# Designing a minibinder for a glutaredoxin domain-containing protein from Chloroflexota

Target sequence: MSNGLPPPEIIILPATGCRRSRKVLEYLETHHIPFTRIDLESTRGRELAAQYNLKASPGILVNEKSINPFDLLVQPTCQIDESAAQAIFRQGG

Starting binder: SSSLSGLSSAELEELKKIIKNEIIDQLNDEETQKYLRKQGVKKVENVNVTDKDVKEFMKMFGYSNPFLIPPYKQRKKYAEFAKKVILKQ

A model of the two together, with the target as the first chain:
């Protein structure tokens, strides 16, 4: 059984033209995981990037903690690590 | 805001790792490879990304604030950097 807590609050800050951003958005959408999208290029996106000291797109914020996208997306193939995704998006990190 | 001069040794090493991953990701990005093919540059497998490559990346792309540069705004510049890395393999 899940931990019984409410689903984590997920904010994704995608960057235009970033394949990692597309892969993360596609994953959340196809798995019906609720999230808030705030474009990295937007004023609010840039504010959050500075606040959390984001170094790579997409920004991934789960329960107000930043996730390094390279902990989720395996290079060089840019594939979602399913075990990492379950831990991050279903269990709150 | 963050800047390069304000980073500890540990933070700088973490940043270098992130940039190496970014370079590797872009070398394998379809849009970047499409641009390089138009210039006659063939994809090279197992590209070695050095600390010098990381330094040149940071210099070329400017690190005033923040380090997140949308790839579509930089595609040509990024492809030229990737070409340089490929050709020295």
């Amino acid at each position: 059984m899940s931990n019984g807590l409410p689903p984590p609050e997920i904010i994704i800050l995608p960057a235009t033209g970033c394949r990692r951003s597309r892969k993360v958005l596609e994953y959340l959408e196809t798995h019906h995981i609720p999230f808030t999208r705030i474009d990295l290029e937007s004023t609010r996106g840039r504010e959050l990037a500075a606040q959390y000291n984001l170094k790579a797109s997409p920004g991934i914020l789960v329960n107000e903690k930043s996730i390094n996208p390279f902990d989720l997306l395996v290079q060089p193939t840019c594939q979602i690590d399913e075990s990492a995704a379950q831990a991050i998006f279903r269990q709150g990190g | 805001s963050s800047s390069l001069s304000g980073l500890s040794s540990a933070e700088l090493e973490e940043l270098k790792k992130i940039i190496k991953n970014e370079i590797i990701d872009q070398l394998n990005d379809e849009e970047t490879q499409k641009y390089l093919r138009k210039q006659g540059v063939k994809k090279v497998e197992n590209v070695n990304v050095t600390d010098k490559d990381v330094k040149e990346f940071m210099k070329m792309f400017g690190y005033s604030n923040p380090f997140l540069i949308p790839p579509y705004k930089q595609r040509k510049k990024y492809a030229e950097f990737a070409k340089k890395v490929i050709l020295k393999q």

All structures here are computed, and every verdict on binding comes from a prediction rather than a measurement.

## Phe67→Val/Tyr72→Ser/Arg75→Lys

The binder's loop residues Phe67 and Tyr72 rest on target Lys55 and Thr16, while its Arg75 grazes target Gly17. What happens when all three shrink?

Predicted affinity falls. None of the replacements holds a steady contact, so losing two aromatic rings probably leaves the loop too little surface to pack with.

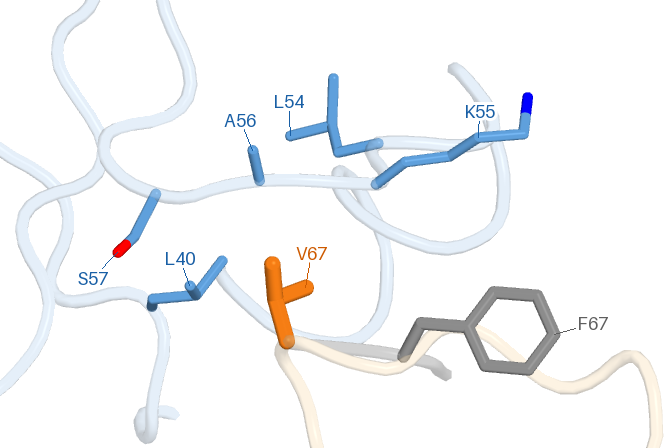
Phe67→Val near target Leu54, Lys55 and Ala56, with the old side chain gray, the new one orange and target residues blue. The close-ups each come from a single predicted structure, whose polar contacts are dashed; the description keeps to bonds found in a majority of the models.

## Asn21→Val/Glu22→Arg/Arg75→Ala

In the binder's first helix, Asn21 lies against target Phe70 and Glu22 forms a salt bridge with target Arg20. How does changing both, and trimming Arg75 beside target Gly17, play out?

The variant is a far poorer predicted binder, with no reliable pose. Charge reversal is a likely contributor, since Arg22 would repel its former partner.

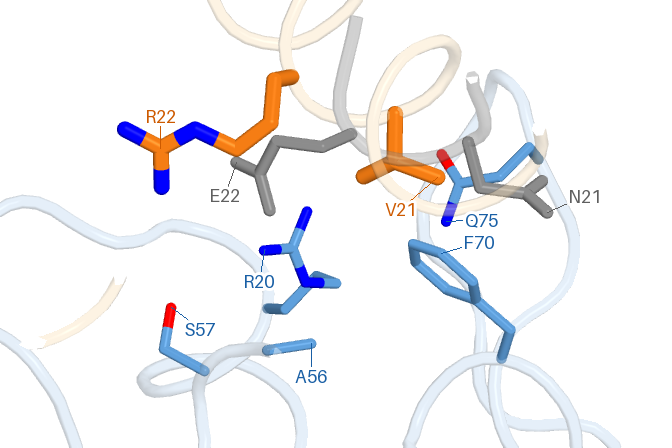
Asn21→Val/Glu22→Arg near target Arg20 and Phe70.

## Leu68→Phe/Tyr72→Arg

Binder Leu68 just reaches target Ala49, and Tyr72 packs against target Thr16. What comes of moving the aromatic ring to 68 and putting a charge at 72?

Predicted affinity drops, and the starting design remains the current lead. Neither new residue keeps a stable contact, suggesting that the tyrosine's packing is lost without compensation.

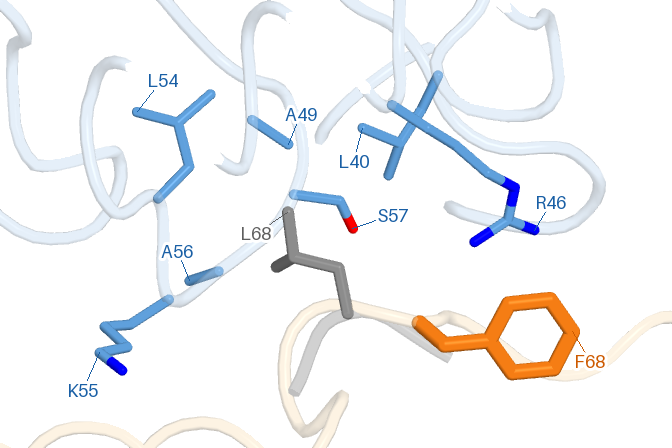
Leu68→Phe near target Leu40, Ala49 and Leu54.

## Lys16→Met/Pro66→Ser/Phe67→Val

Binder Lys16 and Pro66 have no steady target contact, whereas Phe67 leans on target Lys55. What do these substitutions do together?

They give a better predicted binder, which becomes the current lead. Met16 makes no lasting contact, Ser66 brushes target Asn53 and Lys55, and Val67 skims Lys55. Elsewhere, binder Asn65 gains a backbone hydrogen bond to target Lys55, Tyr72 packs on target Cys18, and Arg75 bonds to the backbone of target Gly17, although Pro70 leaves target Glu41. Removing a rigid proline may let the loop reseat, but no substitution is tested alone.

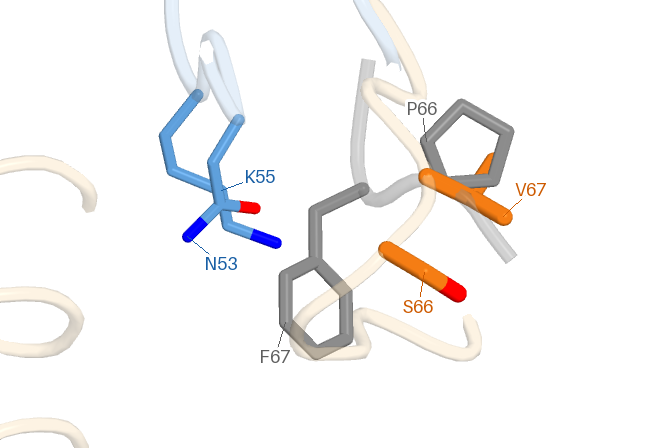
Pro66→Ser/Phe67→Val near target Asn53 and Lys55, with the old binder laid onto the new pose.

## Glu14→Ser/Asn21→Ile/Asp25→Gln

Binder Glu14 grazes target Asn68, Asn21 meets target Phe70, and Asp25 forms salt bridges with target Arg19 and Arg20 while packing against target Gln75. How does the helix fare with neutral residues at all three sites?

Predicted affinity falls sharply, and the binder's placement becomes uncertain. Glutamine can hydrogen-bond but cannot balance two positive charges, which may explain the loss.

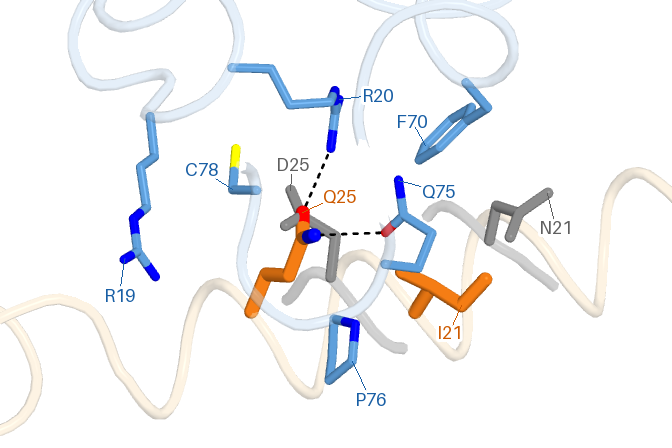
Asn21→Ile/Asp25→Gln near target Arg19, Arg20 and Phe70.

## Asp25→Met/Leu68→Ser

Binder Asp25 pairs with the two target arginines, and Leu68 now nestles against target Leu40, Leu54, Lys55 and Ala56. What if the first turns hydrophobic and the second polar?

This is a much poorer predicted binder, without a dependable pose. Both sites plausibly suffer: methionine offers the arginines no charge, and serine offers the leucines little nonpolar surface.

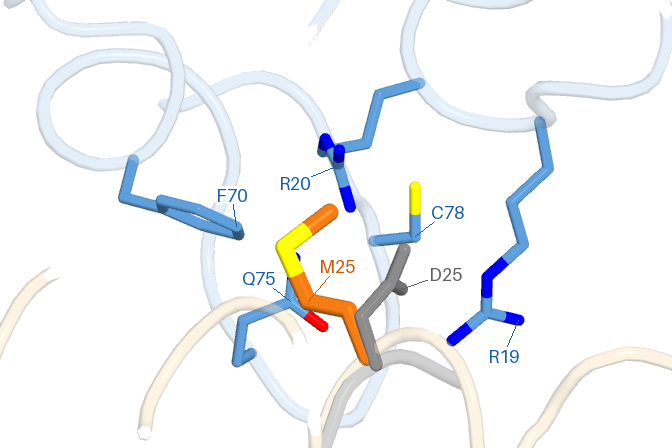
Asp25→Met near target Arg19 and Arg20, with the variant laid onto the earlier design's pose.

## Ile18→Gln/Glu30→Leu

Binder Ile18 packs against target Lys55 and Phe70, while Glu30, in the second helix, has no steady partner. What follows from making 18 polar and 30 nonpolar?

Predicted affinity falls steeply. Gln18 still touches target Phe70 and hydrogen-bonds to target Asn68, while Leu30 stays unengaged. Binder Asp25 adds packing on target Arg19, but Leu15 and Asn65 lose target Lys55, and Asn28 loses its backbone bond to Arg19. The new hydrogen bond seems a poor trade for isoleucine's packing.

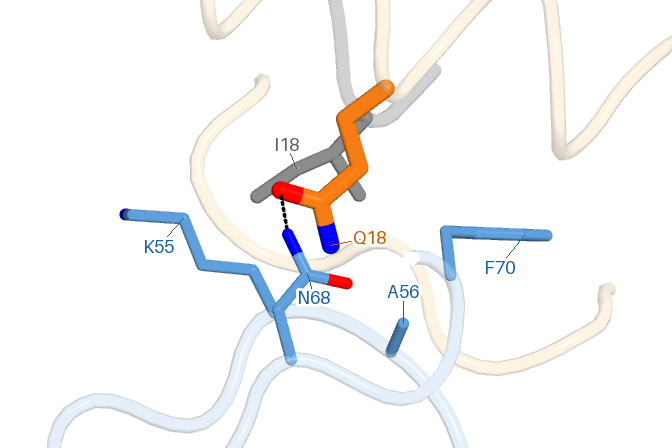
Ile18→Gln near target Lys55, Asn68 and Phe70.

## Ile18→Phe/Asn21→Tyr/Asp25→Thr

Binder Ile18 and Asn21 both touch target Phe70, and Asp25 bridges the target arginines. How do two aromatic rings and a threonine compare?

They make a far poorer predicted binder whose position is unresolved. The rings may crowd Phe70, though losing the aspartate's charge could be explanation enough.

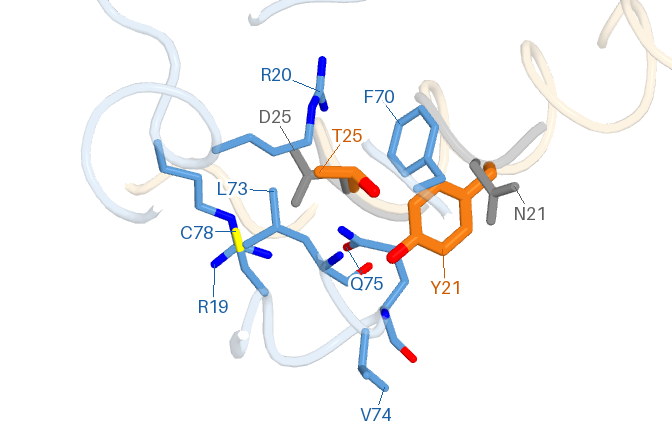
Asn21→Tyr/Asp25→Thr near target Arg19, Arg20 and Phe70, with the variant laid onto the earlier design's pose.

## Glu30→Ile/Asn65→Glu/Leu68→His

Binder Glu30 has no stable contact, Asn65 makes a backbone bond to target Lys55, and Leu68 covers the patch around target Leu40 and Leu54. What is the effect of replacing them?

Predicted affinity declines. Ile30 stays unengaged, Glu65 only grazes target Lys55, and His68 packs on target Ala49 instead of the patch. Binder Tyr72 and Arg75 lose their contacts with target Cys18 and Gly17. Binder Lys17 gains a salt bridge to target Asp71, but the like-charged Glu14 also draws near it. Polar histidine probably suits the leucine patch poorly, unsettling the loop.

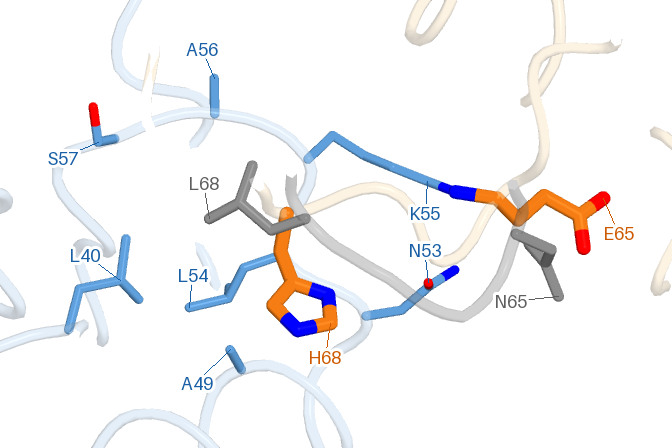
Asn65→Glu/Leu68→His near target Ala49, Leu54 and Lys55.

## Ile18→Glu/Asp25→Glu/Leu68→Phe

Binder Ile18 touches target Lys55 and Phe70, Asp25 the arginines, and Leu68 the leucine patch. What do two glutamates and a phenylalanine bring?

The result is a far poorer predicted binder, with no trustworthy pose. Position 25 keeps its charge, so the cause may be glutamate's extra length, a charge against Phe70, or added bulk at 68.

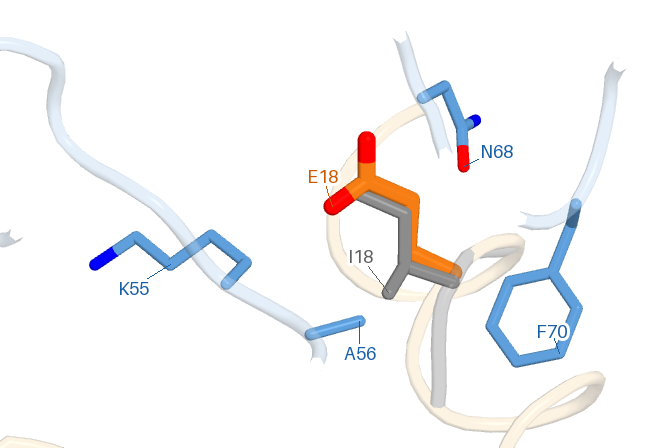
Ile18→Glu near target Lys55 and Phe70, with the variant laid onto the earlier design's pose.

## Asn65→Gly/Leu68→Pro/Ala82→Val

Binder Asn65 bonds to target Lys55 and Leu68 sits on the leucine patch, while Ala82, in the fourth helix, lacks a steady contact. How does this trio of substitutions fare?

Predicted affinity is about unchanged, and the current lead stays. Gly65 keeps the backbone bond, which needs no side chain, and nonpolar Pro68 touches the same four target residues, probably explaining the tolerance. Val82 makes no lasting contact, and binder Asn28 picks up target Pro76.

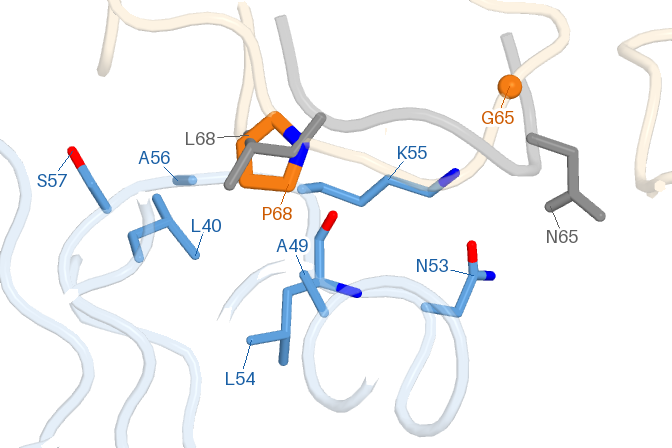
Asn65→Gly/Leu68→Pro near target Leu40, Leu54 and Lys55.

## Glu22→Phe/Asp25→Gln/Asn28→Tyr

Binder Glu22 and Asp25 form salt bridges to the target arginines, and Asn28 makes a backbone bond to target Arg19. Can aromatic rings and an amide take their places?

Predicted affinity plunges, and no convincing pose emerges. Rings can stack on arginine, but here they apparently cannot replace two negative charges.

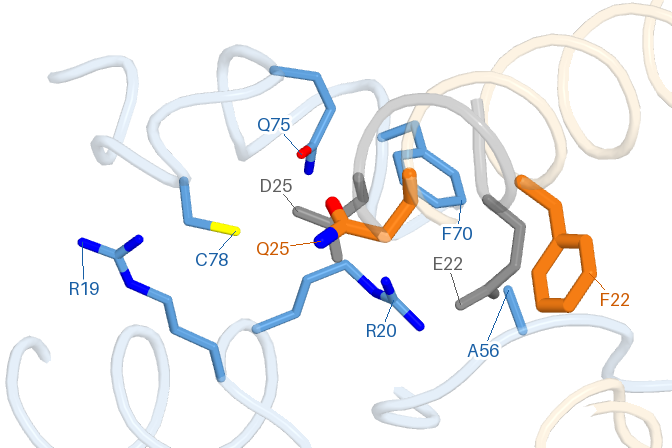
Glu22→Phe/Asp25→Gln near target Arg19 and Arg20.

## Thr32→Val/Arg75→Lys

Binder Thr32, in the second helix, has no steady target contact, and Arg75 hydrogen-bonds to the backbone of target Gly17. What do two conservative substitutions do?

The variant is a far better predicted binder and becomes the current lead. Lys75 keeps the bond, and Val32 has no stable contact. Binder Ile69 gains packing on target Leu40 and Leu54, and Asp25 on target Arg19, while Asn65 loses its bond to target Lys55. Better hydrophobic seating may help, but the substituted residues' own contacts do not explain the gain.

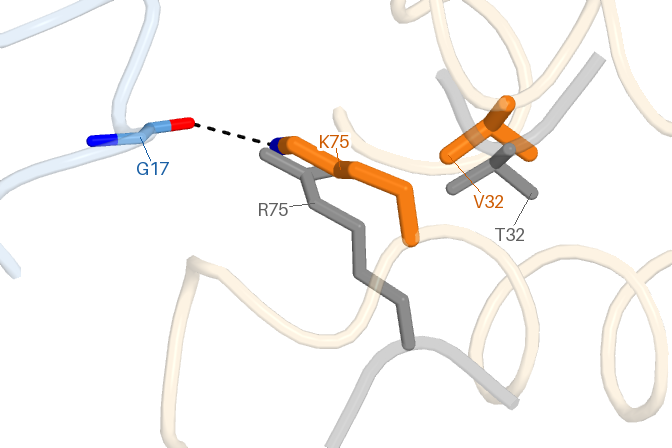
Thr32→Val/Arg75→Lys, with target Gly17 drawn.

## Leu15→Glu/Asp25→Ser/Asn28→Phe

Binder Leu15 lies along target Lys55, Asp25 engages target Arg19, Arg20 and Gln75, and Asn28 bonds to Arg19. What if the negative charge moves from 25 to 15 and a ring enters at 28?

Predicted affinity falls a long way, leaving the pose in doubt. Any attraction between Glu15 and target Lys55 seems unable to offset two lost salt bridges.

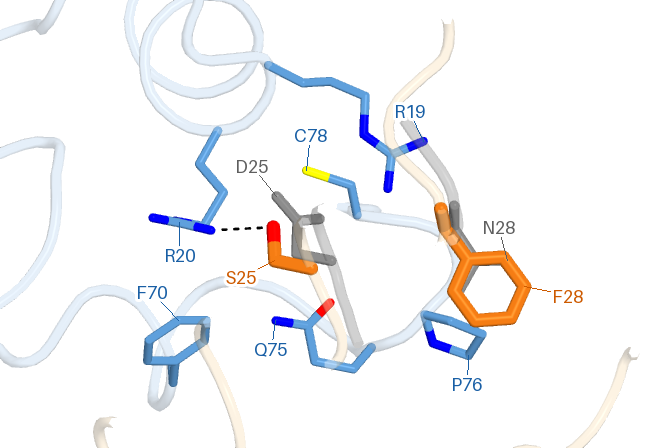
Asp25→Ser/Asn28→Phe near target Arg19, Arg20 and Pro76.

## Ile18→Met/Asp25→Asn

Binder Ile18 rests on target Lys55 and Phe70, and Asp25 on the arginine pair. How do similarly sized replacements behave?

They yield a much poorer predicted binder that cannot be placed with confidence. Asparagine has aspartate's shape without its charge, pointing to the salt bridges, although Met18 may share responsibility.

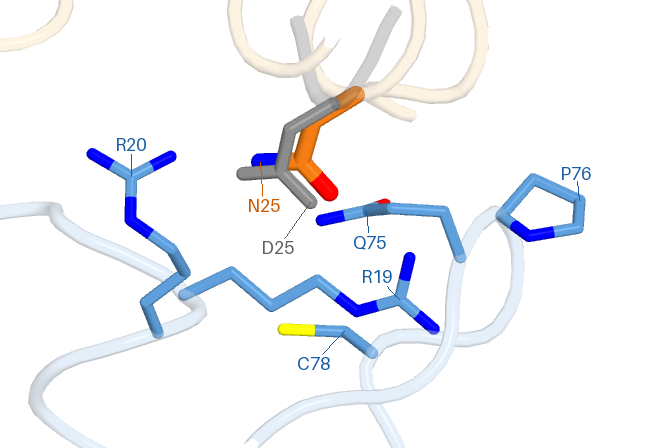
Asp25→Asn near target Arg19, Arg20 and Gln75.

## Leu15→Arg/Asp25→His/Ile69→Leu

Binder Leu15 contacts target Lys55, Asp25 the arginines, and Ile69 target Leu40, Leu54, Lys55 and Ala56. What happens with arginine and histidine on the helix and leucine in the loop?

Predicted affinity drops heavily, with no settled pose. An added positive charge and a lost acid probably both disagree with this basic surface, and Leu69 cannot be judged separately.

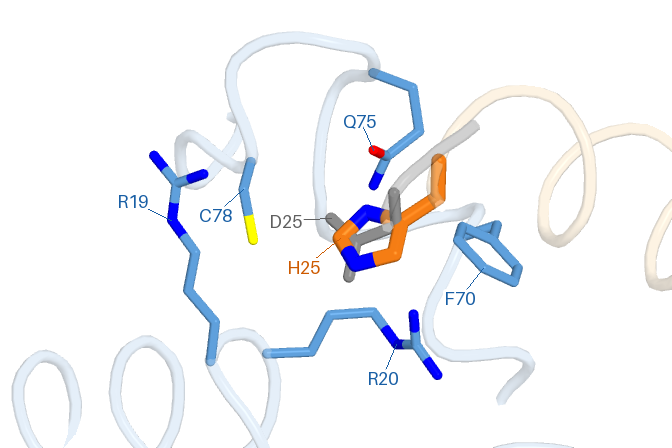
Asp25→His near target Arg19 and Arg20.

## Leu15→Thr/Asn21→Asp

Binder Leu15 packs against target Lys55, and Asn21 against target Phe70. What difference do a smaller residue and an added acid make?

Predicted affinity holds roughly steady, so the current lead is kept. Thr15 and Asp21 retain those contacts, suggesting some latitude at both sites. Binder Asn28 gains target Pro76, while Asp25 loses some packing on target Arg19.

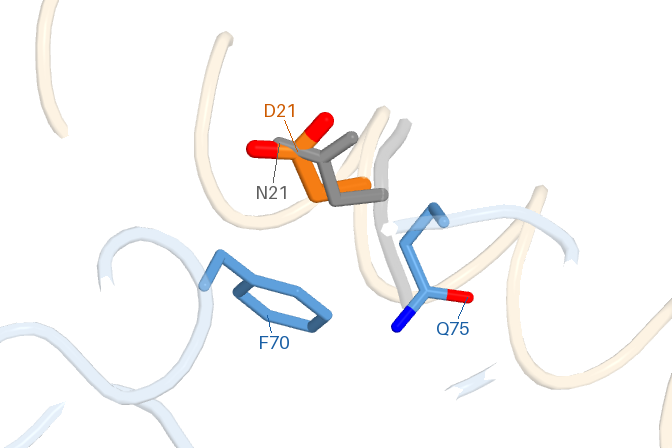
Asn21→Asp near target Phe70 and Gln75.

## Glu22→Arg/Asn28→Leu

Binder Glu22 pairs with target Arg20, and Asn28 makes its backbone bond to target Arg19. How does a charge reversal combined with leucine turn out?

This variant is a far poorer predicted binder, lacking a credible pose. Asp25 is intact, so repulsion between binder Arg22 and target Arg20 is the likeliest reason, though Leu28 may contribute.

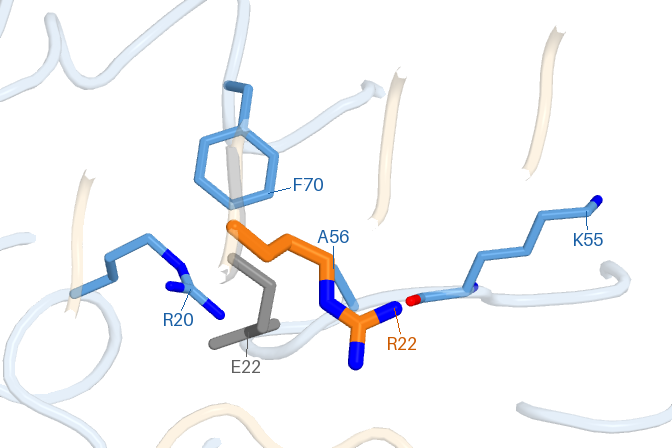
Glu22→Arg near target Arg20, with the variant laid onto the earlier design's pose.

## What does this target want from a binder?

The best design carries Lys16→Met/Thr32→Val/Pro66→Ser/Phe67→Val/Arg75→Lys. It is a far better predicted binder than the start, with a confidently modelled interface.

Final binder: SSSLSGLSSAELEELMKIIKNEIIDQLNDEEVQKYLRKQGVKKVENVNVTDKDVKEFMKMFGYSNSVLIPPYKQKKKYAEFAKKVILKQ

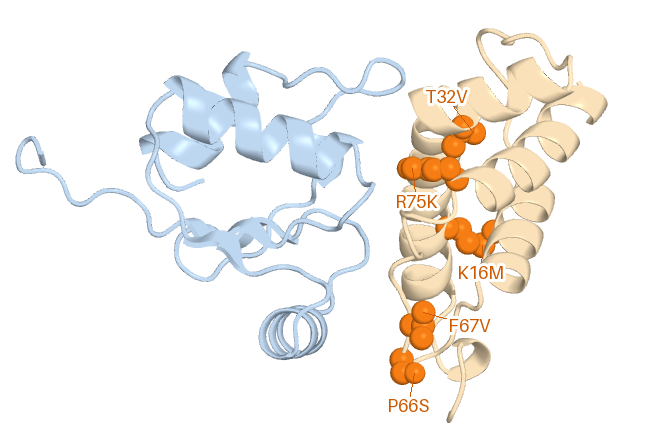
The whole final complex, with the target pale blue, the binder pale orange and side chains that differ from the start as orange spheres.

The predictions favor acids facing target Arg19 and Arg20: aspartate at binder position 25 and glutamate at 22. Every variant altering either has far lower predicted affinity, although each also carries other substitutions. They also favor hydrophobic Ile18 against target Lys55 and Phe70, supported by Ile24 on target Pro76 and Asn28's backbone bond to Arg19.

In the binder's loop, they favor nonpolar residues at 68 and 69 for the patch around target Leu40, Leu54 and Lys55. Binder Tyr72 packs around target Cys18 and hydrogen-bonds to target Arg20 and the Ser57 backbone, while Lys75 bonds to the backbone of target Gly17.

Binder positions 15, 21 and 65 appear to allow some variation. The predictions argue against neutralizing or reversing the two acids, putting polar residues at 18 or 68, and giving up the ring at 72.